A leucine on the open face of a helix marks the middle of this site on the DNA/RNA-binding protein Alba, from the DPANN group. A lysine-bearing loop lies to one side of it and a run of polar helix residues to the other. The binder is a nanobody (VHH) of 116 residues, numbered sequentially along the chain, as is the target. All structures and binding outcomes described here come from computation, not measurement.

Target sequence: MPENKPENDNVVLIGKKPTIGYVLAVLTQLSQGAKEVVIRARGKQIARAVTVLELLKRKYRPDIKTKSITTSTEDVPKEDGKVTKVSAIEIIVEA

Starting nanobody: EVQLVESGGGQVETGGSLRLSCQASGSLSDLDLVAWFRQRPGKEREFVATIRIKSGAITYGSSVKGRFTISRDNAKSTVYLQMNSLKPEDTAVYYCYADDPDSGSWGQGTQVTVSS

Here is the predicted structure of the unmutated complex.
Amino acid sequence: MPENKPENDNVVLIGKKPTIGYVLAVLTQLSQGAKEVVIRARGKQIARAVTVLELLKRKYRPDIKTKSITTSTEDVPKEDGKVTKVSAIEIIVEA
Amino acid sequence: EVQLVESGGGQVETGGSLRLSCQASGSLSDLDLVAWFRQRPGKEREFVATIRIKSGAITYGSSVKGRFTISRDNAKSTVYLQMNSLKPEDTAVYYCYADDPDSGSWGQGTQVTVSS
């Protein structure tokens, strides 16, 4: 019998598009039945990840629960072949 | 960066209907999502409806669910908002938003006025 695999398409990676686009991505995943959504960002995008969370809490899903907020350091290769360290955040929200 | 033009706004009586259009400058297939927002006088811009282009998943704001329907016509590169059972509280400038992985854009807005 085939086994069900968990679906992990509930990660939102904060990038260059406007902050509202990431808010809408989270809202869409929650409305389609995701129990958790994972928001990830690195470096200067960390502030935008926090802004996404605060917009959800204040305006778009005030009943949302913040399951966890964790930080880390990641190694990122530079063009010269050297490695630089960047800060990262992971925010998990629950429906 | 995608260009968006809203149209279809106007004045209508309570209980009436309007259909808004948002025409994109390129193919809808290049976009991640298209959404409608509105801004009532003196209020912050608020979410109305969104459609994710690839999956077709649709989400509505609670104040419009059951009355408004978002849809699209890929051949015309256009997303629609069918607004039924309009109320004076629906009076607002309606904005289209769309994005792809790297950028997002707003239209200039179209005025909807619902009279008593």

In the starting model, the target's L24 is covered by the binder's L33, F37, F47 and Y97. Binder residues D32 and D99 form salt bridges with target K17, while CDR2 lies along the helix at T28, S31 and Q32. At the edge, framework residues E44 and R45 reach target K59. Each trial makes substitutions in the binder and is compared with the parent sequence, meaning the best design up to that point.

Trial 1 makes G104K in CDR3, which is expected to reduce affinity sharply. The glycine only grazes target K17 and P18, and the lysine variant cannot be placed on the target with confidence. A long, positive side chain may crowd this corner or be repelled by K17.

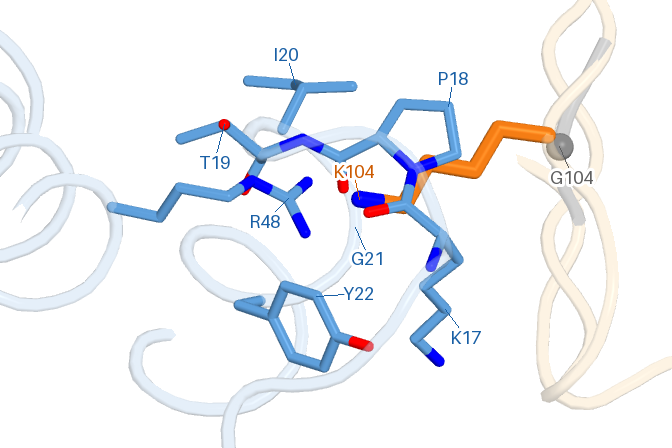
G104K overlaid on the parent's pose near target K17, P18 and I20, with the old side chain in gray, the new one in orange and target residues in blue. The close-ups each come from a single predicted structure, whose polar contacts are dashed; the text goes by what most predictions agree on, which may be fewer bonds.

Trial 2 combines Y97S/D99N, and a large drop in affinity is predicted. In the parent, these CDR3 residues do different jobs: Y97 lies against target P18, I20, G21 and L24, and D99 pairs with K17. Serine gives up the ring and asparagine the charge. No reliable pose emerges, and either loss could be responsible.

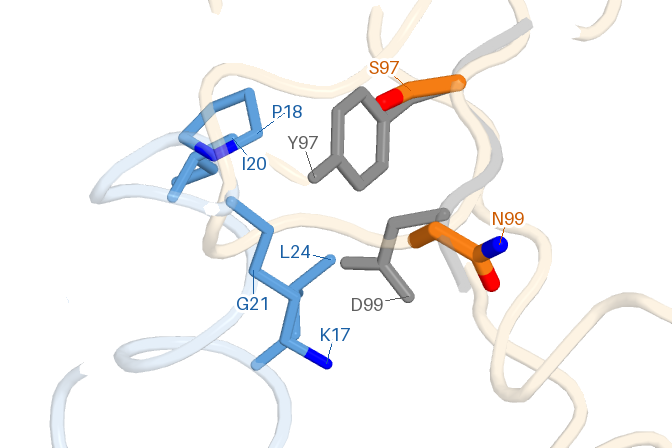
Y97S/D99N overlaid on the parent's pose, with target K17, P18, I20, G21 and L24.

With R52L/Y97I, trial 3 is expected to bind much more weakly. R52 in CDR2 rests on target T28, and leucine shortens its reach and removes its charge. Isoleucine keeps position 97 hydrophobic but replaces a flat ring with a branched chain. The variant's placement is uncertain, and the two effects cannot be separated.

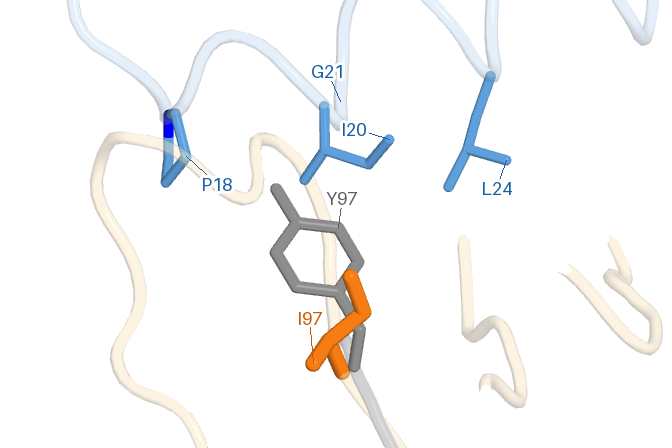
Y97I overlaid on the parent's pose, beside target P18, I20, G21 and L24.

Trial 4 tests Y97F/S103V, both in CDR3. Predicted affinity falls steeply, with no dependable model of the complex. Phenylalanine keeps the ring that covers target I20, G21 and L24 and lacks only the hydroxyl, while S103 has just a glancing contact with K17 and P18. The parent's contacts do not explain so large a loss.

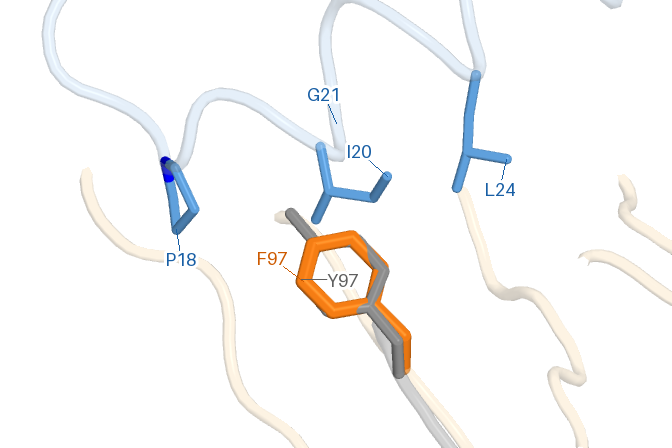
Y97F with target P18, I20, G21 and L24.

In trial 5, Y97I/D100F is expected to reduce affinity greatly. The tyrosine ring leaves its patch on the target helix, and an aspartate at the fringe of target K17 becomes a bulky hydrophobe. Losing both packing and negative charge may be the cause, though the pose is too doubtful to show it.

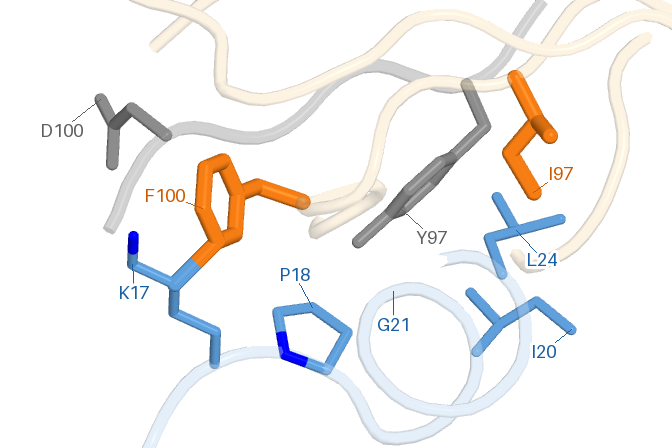
Y97I/D100F with target K17, P18, I20, G21 and L24.

Trial 6 introduces I58D/S103D, which is expected to enhance affinity. In CDR2, I58 only brushes target Q32, whereas D58 makes a backbone hydrogen bond to S31. Its neighbours shift too: binder T50 settles on L24, R52 packs against A25 and bonds to its backbone, and T59 lets go of S31. D103 stays as peripheral as the serine was, though its charge may suit nearby K17. Neither substitution can take sole credit, and both enter the parent sequence.

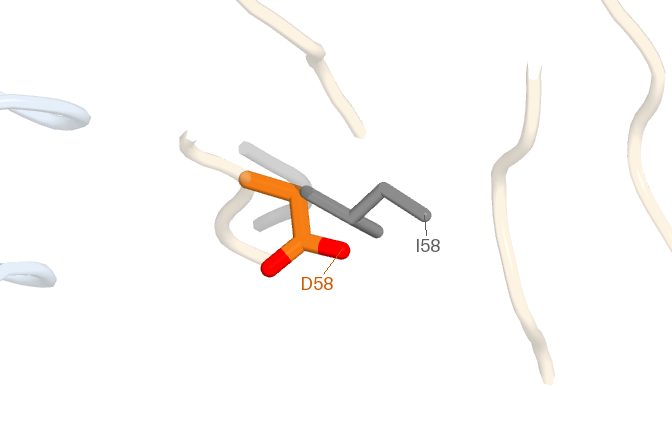
I58D, with no target residue close enough to be drawn.

Trial 7, D32V in CDR1, brings a large predicted loss of affinity. The aspartate forms a salt bridge with target K17 that valine cannot make, and the variant finds no convincing pose. Because this is the only change, it suggests that the charge pair matters even with D99 still available to the same lysine.

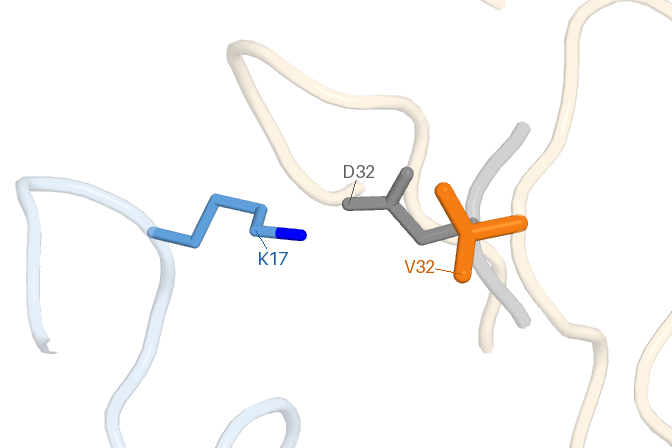
D32V beside target K17.

For trial 8, D102N/G104I in CDR3, the expected affinity is far below the parent's. D102 sits at the fringe of target K16 and K17, and G104 just reaches P18. The pair removes a negative charge near lysines and adds bulk where there was no side chain. Either might matter, but the complex is not modelled reliably.

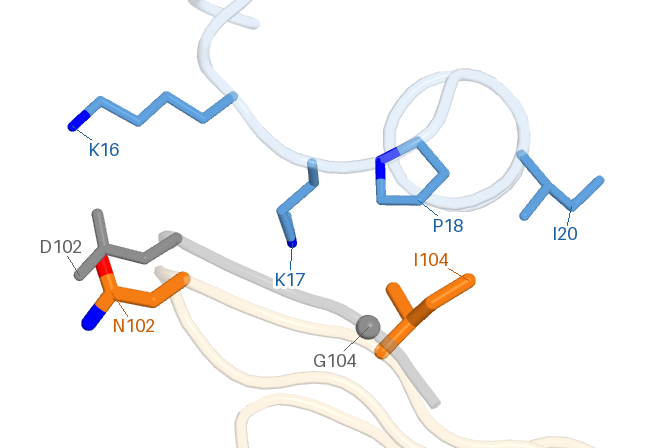
D102N/G104I with target K16, K17, P18 and I20.

Trial 9 pairs A35R in CDR1 with G104L and is predicted to weaken binding severely. The alanine lies just within reach of target L24, a hydrophobic setting that is probably poor for a long, charged arginine. Leucine also fills the glycine position by P18. With no trustworthy pose, crowding at either spot remains an inference.

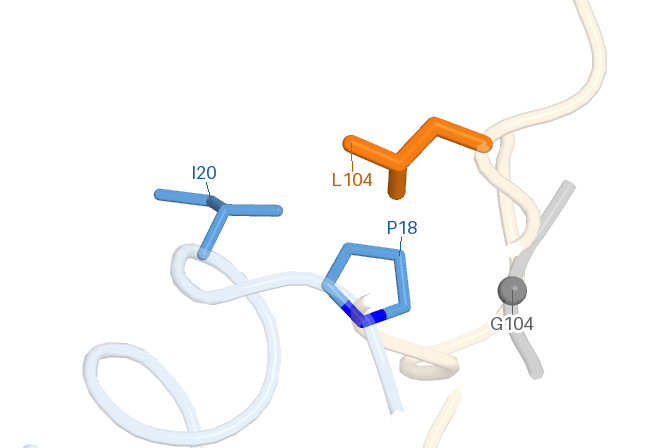
G104L overlaid on the parent's pose, near target P18 and I20.

Trial 10 reverses a charge with D58K, which is expected to reduce affinity. The backbone hydrogen bond from position 58 moves from target S31 to Q32. Binder T59 returns to S31, T50 leaves L24, and R52 loses its hold on A25. Much of the rearrangement seen in trial 6 is thus undone. The side chain at 58 seems to act indirectly, by influencing how CDR2 sits on the helix, and the parent keeps its aspartate.

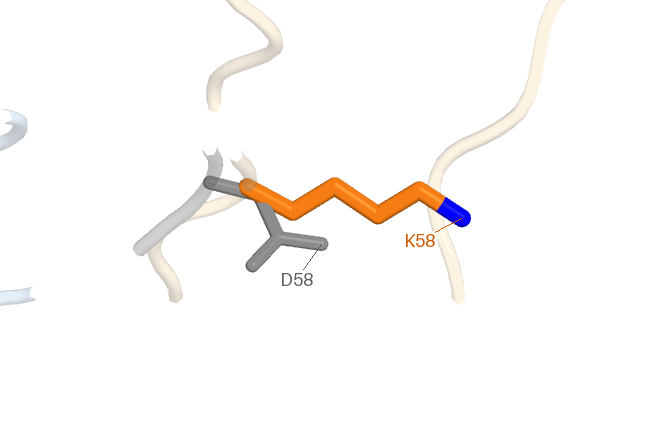
D58K, with no target residue near enough to appear.

A35I, made alone in trial 11, is expected to cut affinity substantially. Isoleucine might look like a natural partner for target L24, which the alanine only skims, yet the variant has no credible placement. The space is probably too tight for a branched side chain, however suitable its chemistry.

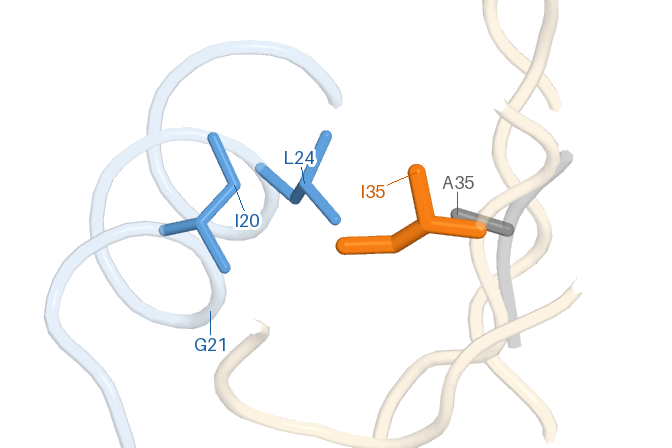
A35I overlaid on the parent's pose, with target I20, G21 and L24.

Trial 12 makes D102K/G104I, and the prediction is for much lower affinity. Position 102 now brings a positive charge toward target K16 and K17, while isoleucine replaces the glycine beside P18. The pose is again unresolved. G104I is shared with trial 8 and could account for both results, so the role of the charge is unsettled.

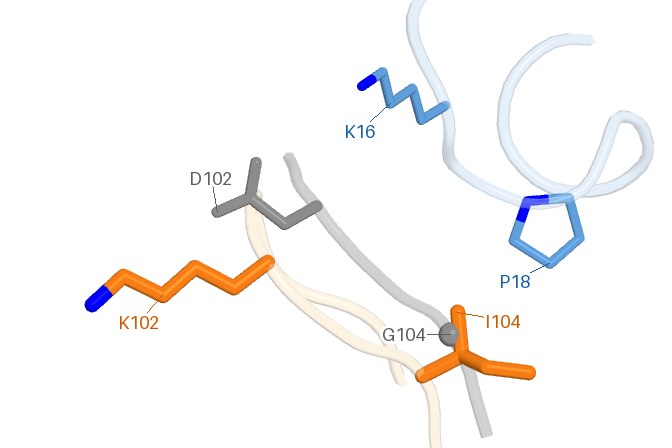
D102K/G104I with target K16 and P18.

In trial 13, D32E lowers the expected affinity. Glutamate keeps the salt bridge to target K17, so the contacts alone do not explain the decline. Its extra methylene may make the pairing more strained or more flexible. The loss is milder than with valine, which suggests that charge matters most here and length comes second.

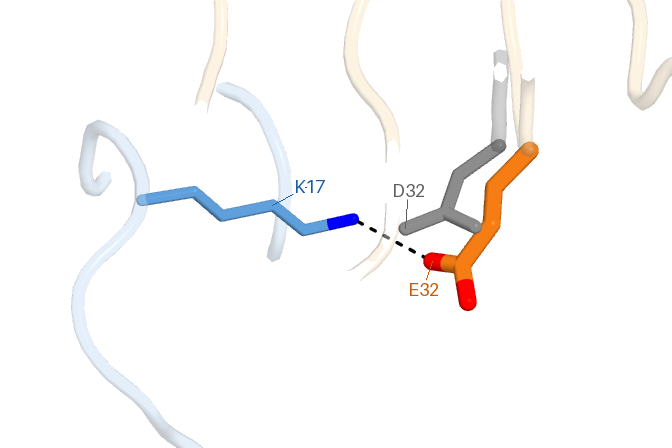
D32E beside target K17.

Trial 14 places L33H in CDR1 and is expected to enhance affinity. The leucine packs only against target L24, while histidine extends across L24, A25 and T28 and hydrogen-bonds to T28. A flat ring with polar nitrogens plausibly suits this spot, where hydrophobic surface meets a threonine hydroxyl. Binder A35 also closes onto L24, and R52 gains a hydrogen bond to Q32. In exchange, binder F37 no longer packs on L24, R52 on A25, or T59 on T28. H33 joins the parent sequence.

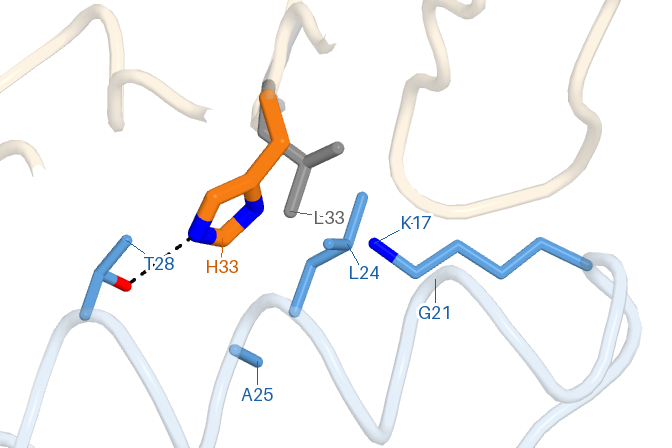
L33H with target K17, G21, L24, A25 and T28.

Trial 15 takes Y97I on its own, and predicted affinity drops heavily. In the current parent, the tyrosine covers target I20, G21 and L24, and with isoleucine no pose is well supported. Glycine leaves a shallow, open patch on a helix, which a broad ring can probably cover better than a short, branched chain.

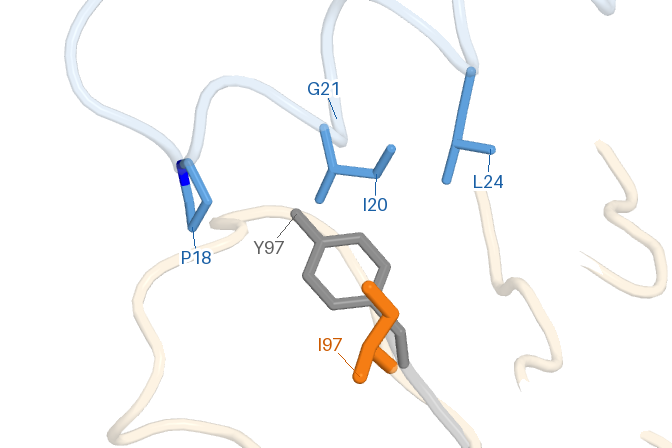
Y97I overlaid on the parent's pose, facing target P18, I20, G21 and L24.

D99Y, in trial 16, is expected to reduce affinity by a wide margin. The aspartate both packs against target K17 and forms a salt bridge with it. Tyrosine could lie along a lysine side chain, but it offers no countercharge and needs more room. The variant's binding mode is uncertain, as it was when this charge was removed in trial 2.

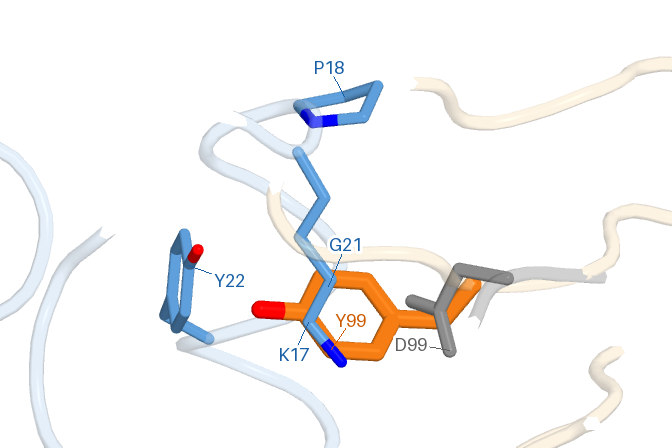
D99Y overlaid on the parent's pose, with target K17, P18, G21 and Y22.

Trial 17 tries Y97H, for which far weaker binding is predicted. Histidine retains a flat ring, but a smaller and more polar one, probably a poor match for target I20, G21 and L24. It yields no reliable complex, so aromatic character alone appears insufficient at this position.

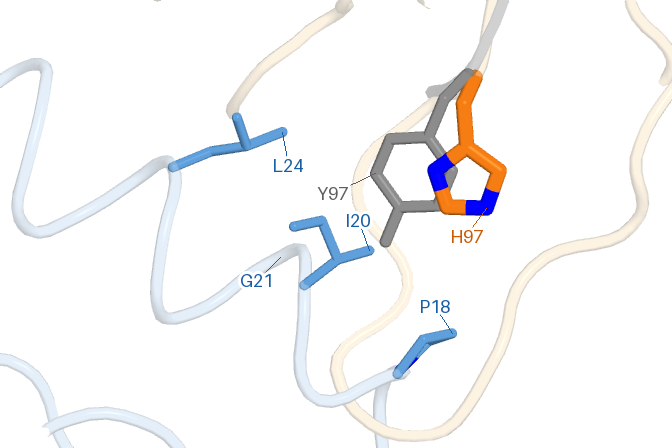
Y97H overlaid on the parent's pose, with target P18, I20, G21 and L24.

With A35F/D102Y, trial 18 shows a major fall in computed affinity. A35 now packs directly on target L24, likely leaving little room for phenylalanine, and tyrosine removes a negative charge near K16 and K17. The pose is indeterminate. Crowding at 35 would agree with the isoleucine and arginine variants, although D102Y may contribute.

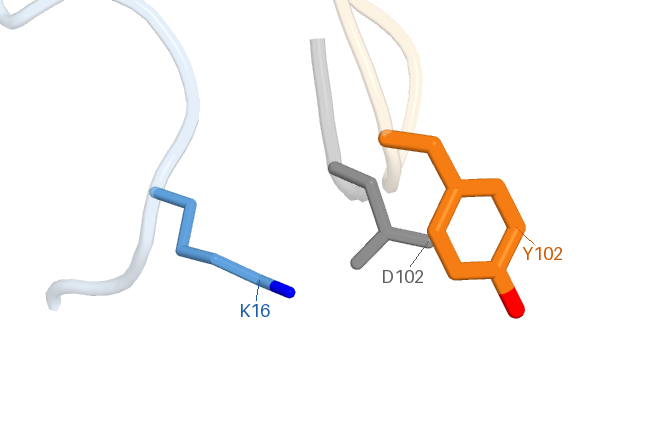
D102Y overlaid on the parent's pose, near target K16.

Trial 19 combines H33F/A57S and is expected to reduce affinity markedly. Phenylalanine is larger than histidine and cannot hydrogen-bond to target T28, while serine adds a hydroxyl where A57 in CDR2 rests on Q32. The variant cannot be positioned with confidence. A lost hydrogen bond is unlikely to be the whole explanation, since L33 lacked it too and still gave a defined pose, so ring size or the serine may also matter.

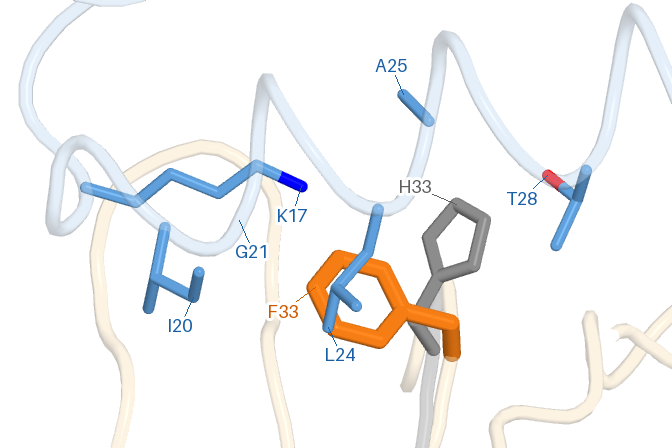
H33F overlaid on the parent's pose, with target K17, I20, G21, L24, A25 and T28.

The best design overall is the one from trial 14, carrying L33H/I58D/S103D. Its predicted affinity is far higher than that of the starting nanobody, and its interface is modelled with confidence.

Final nanobody: EVQLVESGGGQVETGGSLRLSCQASGSLSDLDHVAWFRQRPGKEREFVATIRIKSGADTYGSSVKGRFTISRDNAKSTVYLQMNSLKPEDTAVYYCYADDPDDGSWGQGTQVTVSS

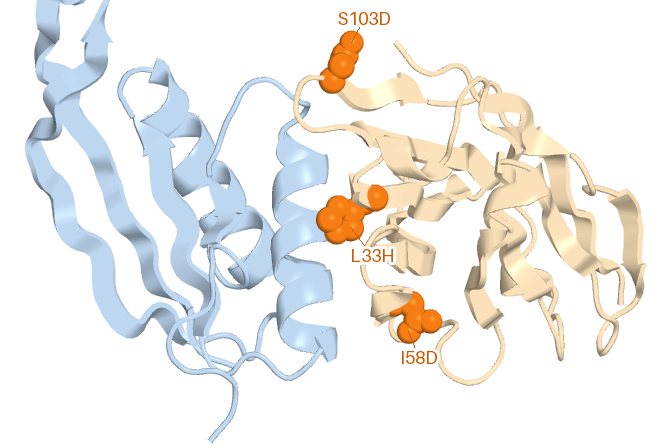
The whole final complex, with the target in pale blue, the binder in pale orange and the side chains that differ from the start as orange spheres.

The predictions favor a binder that fits closely around target L24 and meets the polar groups on either side. At the hydrophobic centre, they favor tyrosine at binder position 97 over I20, G21 and L24, and a small alanine at 35. Binder F37, F47 and T50 complete this surface, though none was varied. Target K17 is best met by aspartates at binder positions 32 and 99. Toward the polar end of the helix, histidine at 33 combines packing with a hydrogen bond to T28. Aspartate is preferred to lysine at 58, in a CDR2 that bonds to target S31 through its backbone and to Q32 through R52 and S55.

The models disfavor replacing Y97, removing either charge paired with K17, and lengthening D32. Every variant with more bulk at 35 or 104, or without the aspartate at 100 or 102, is also predicted to bind far more weakly, although most of these changes came in pairs. A residue that makes little contact with this target is not necessarily free to grow.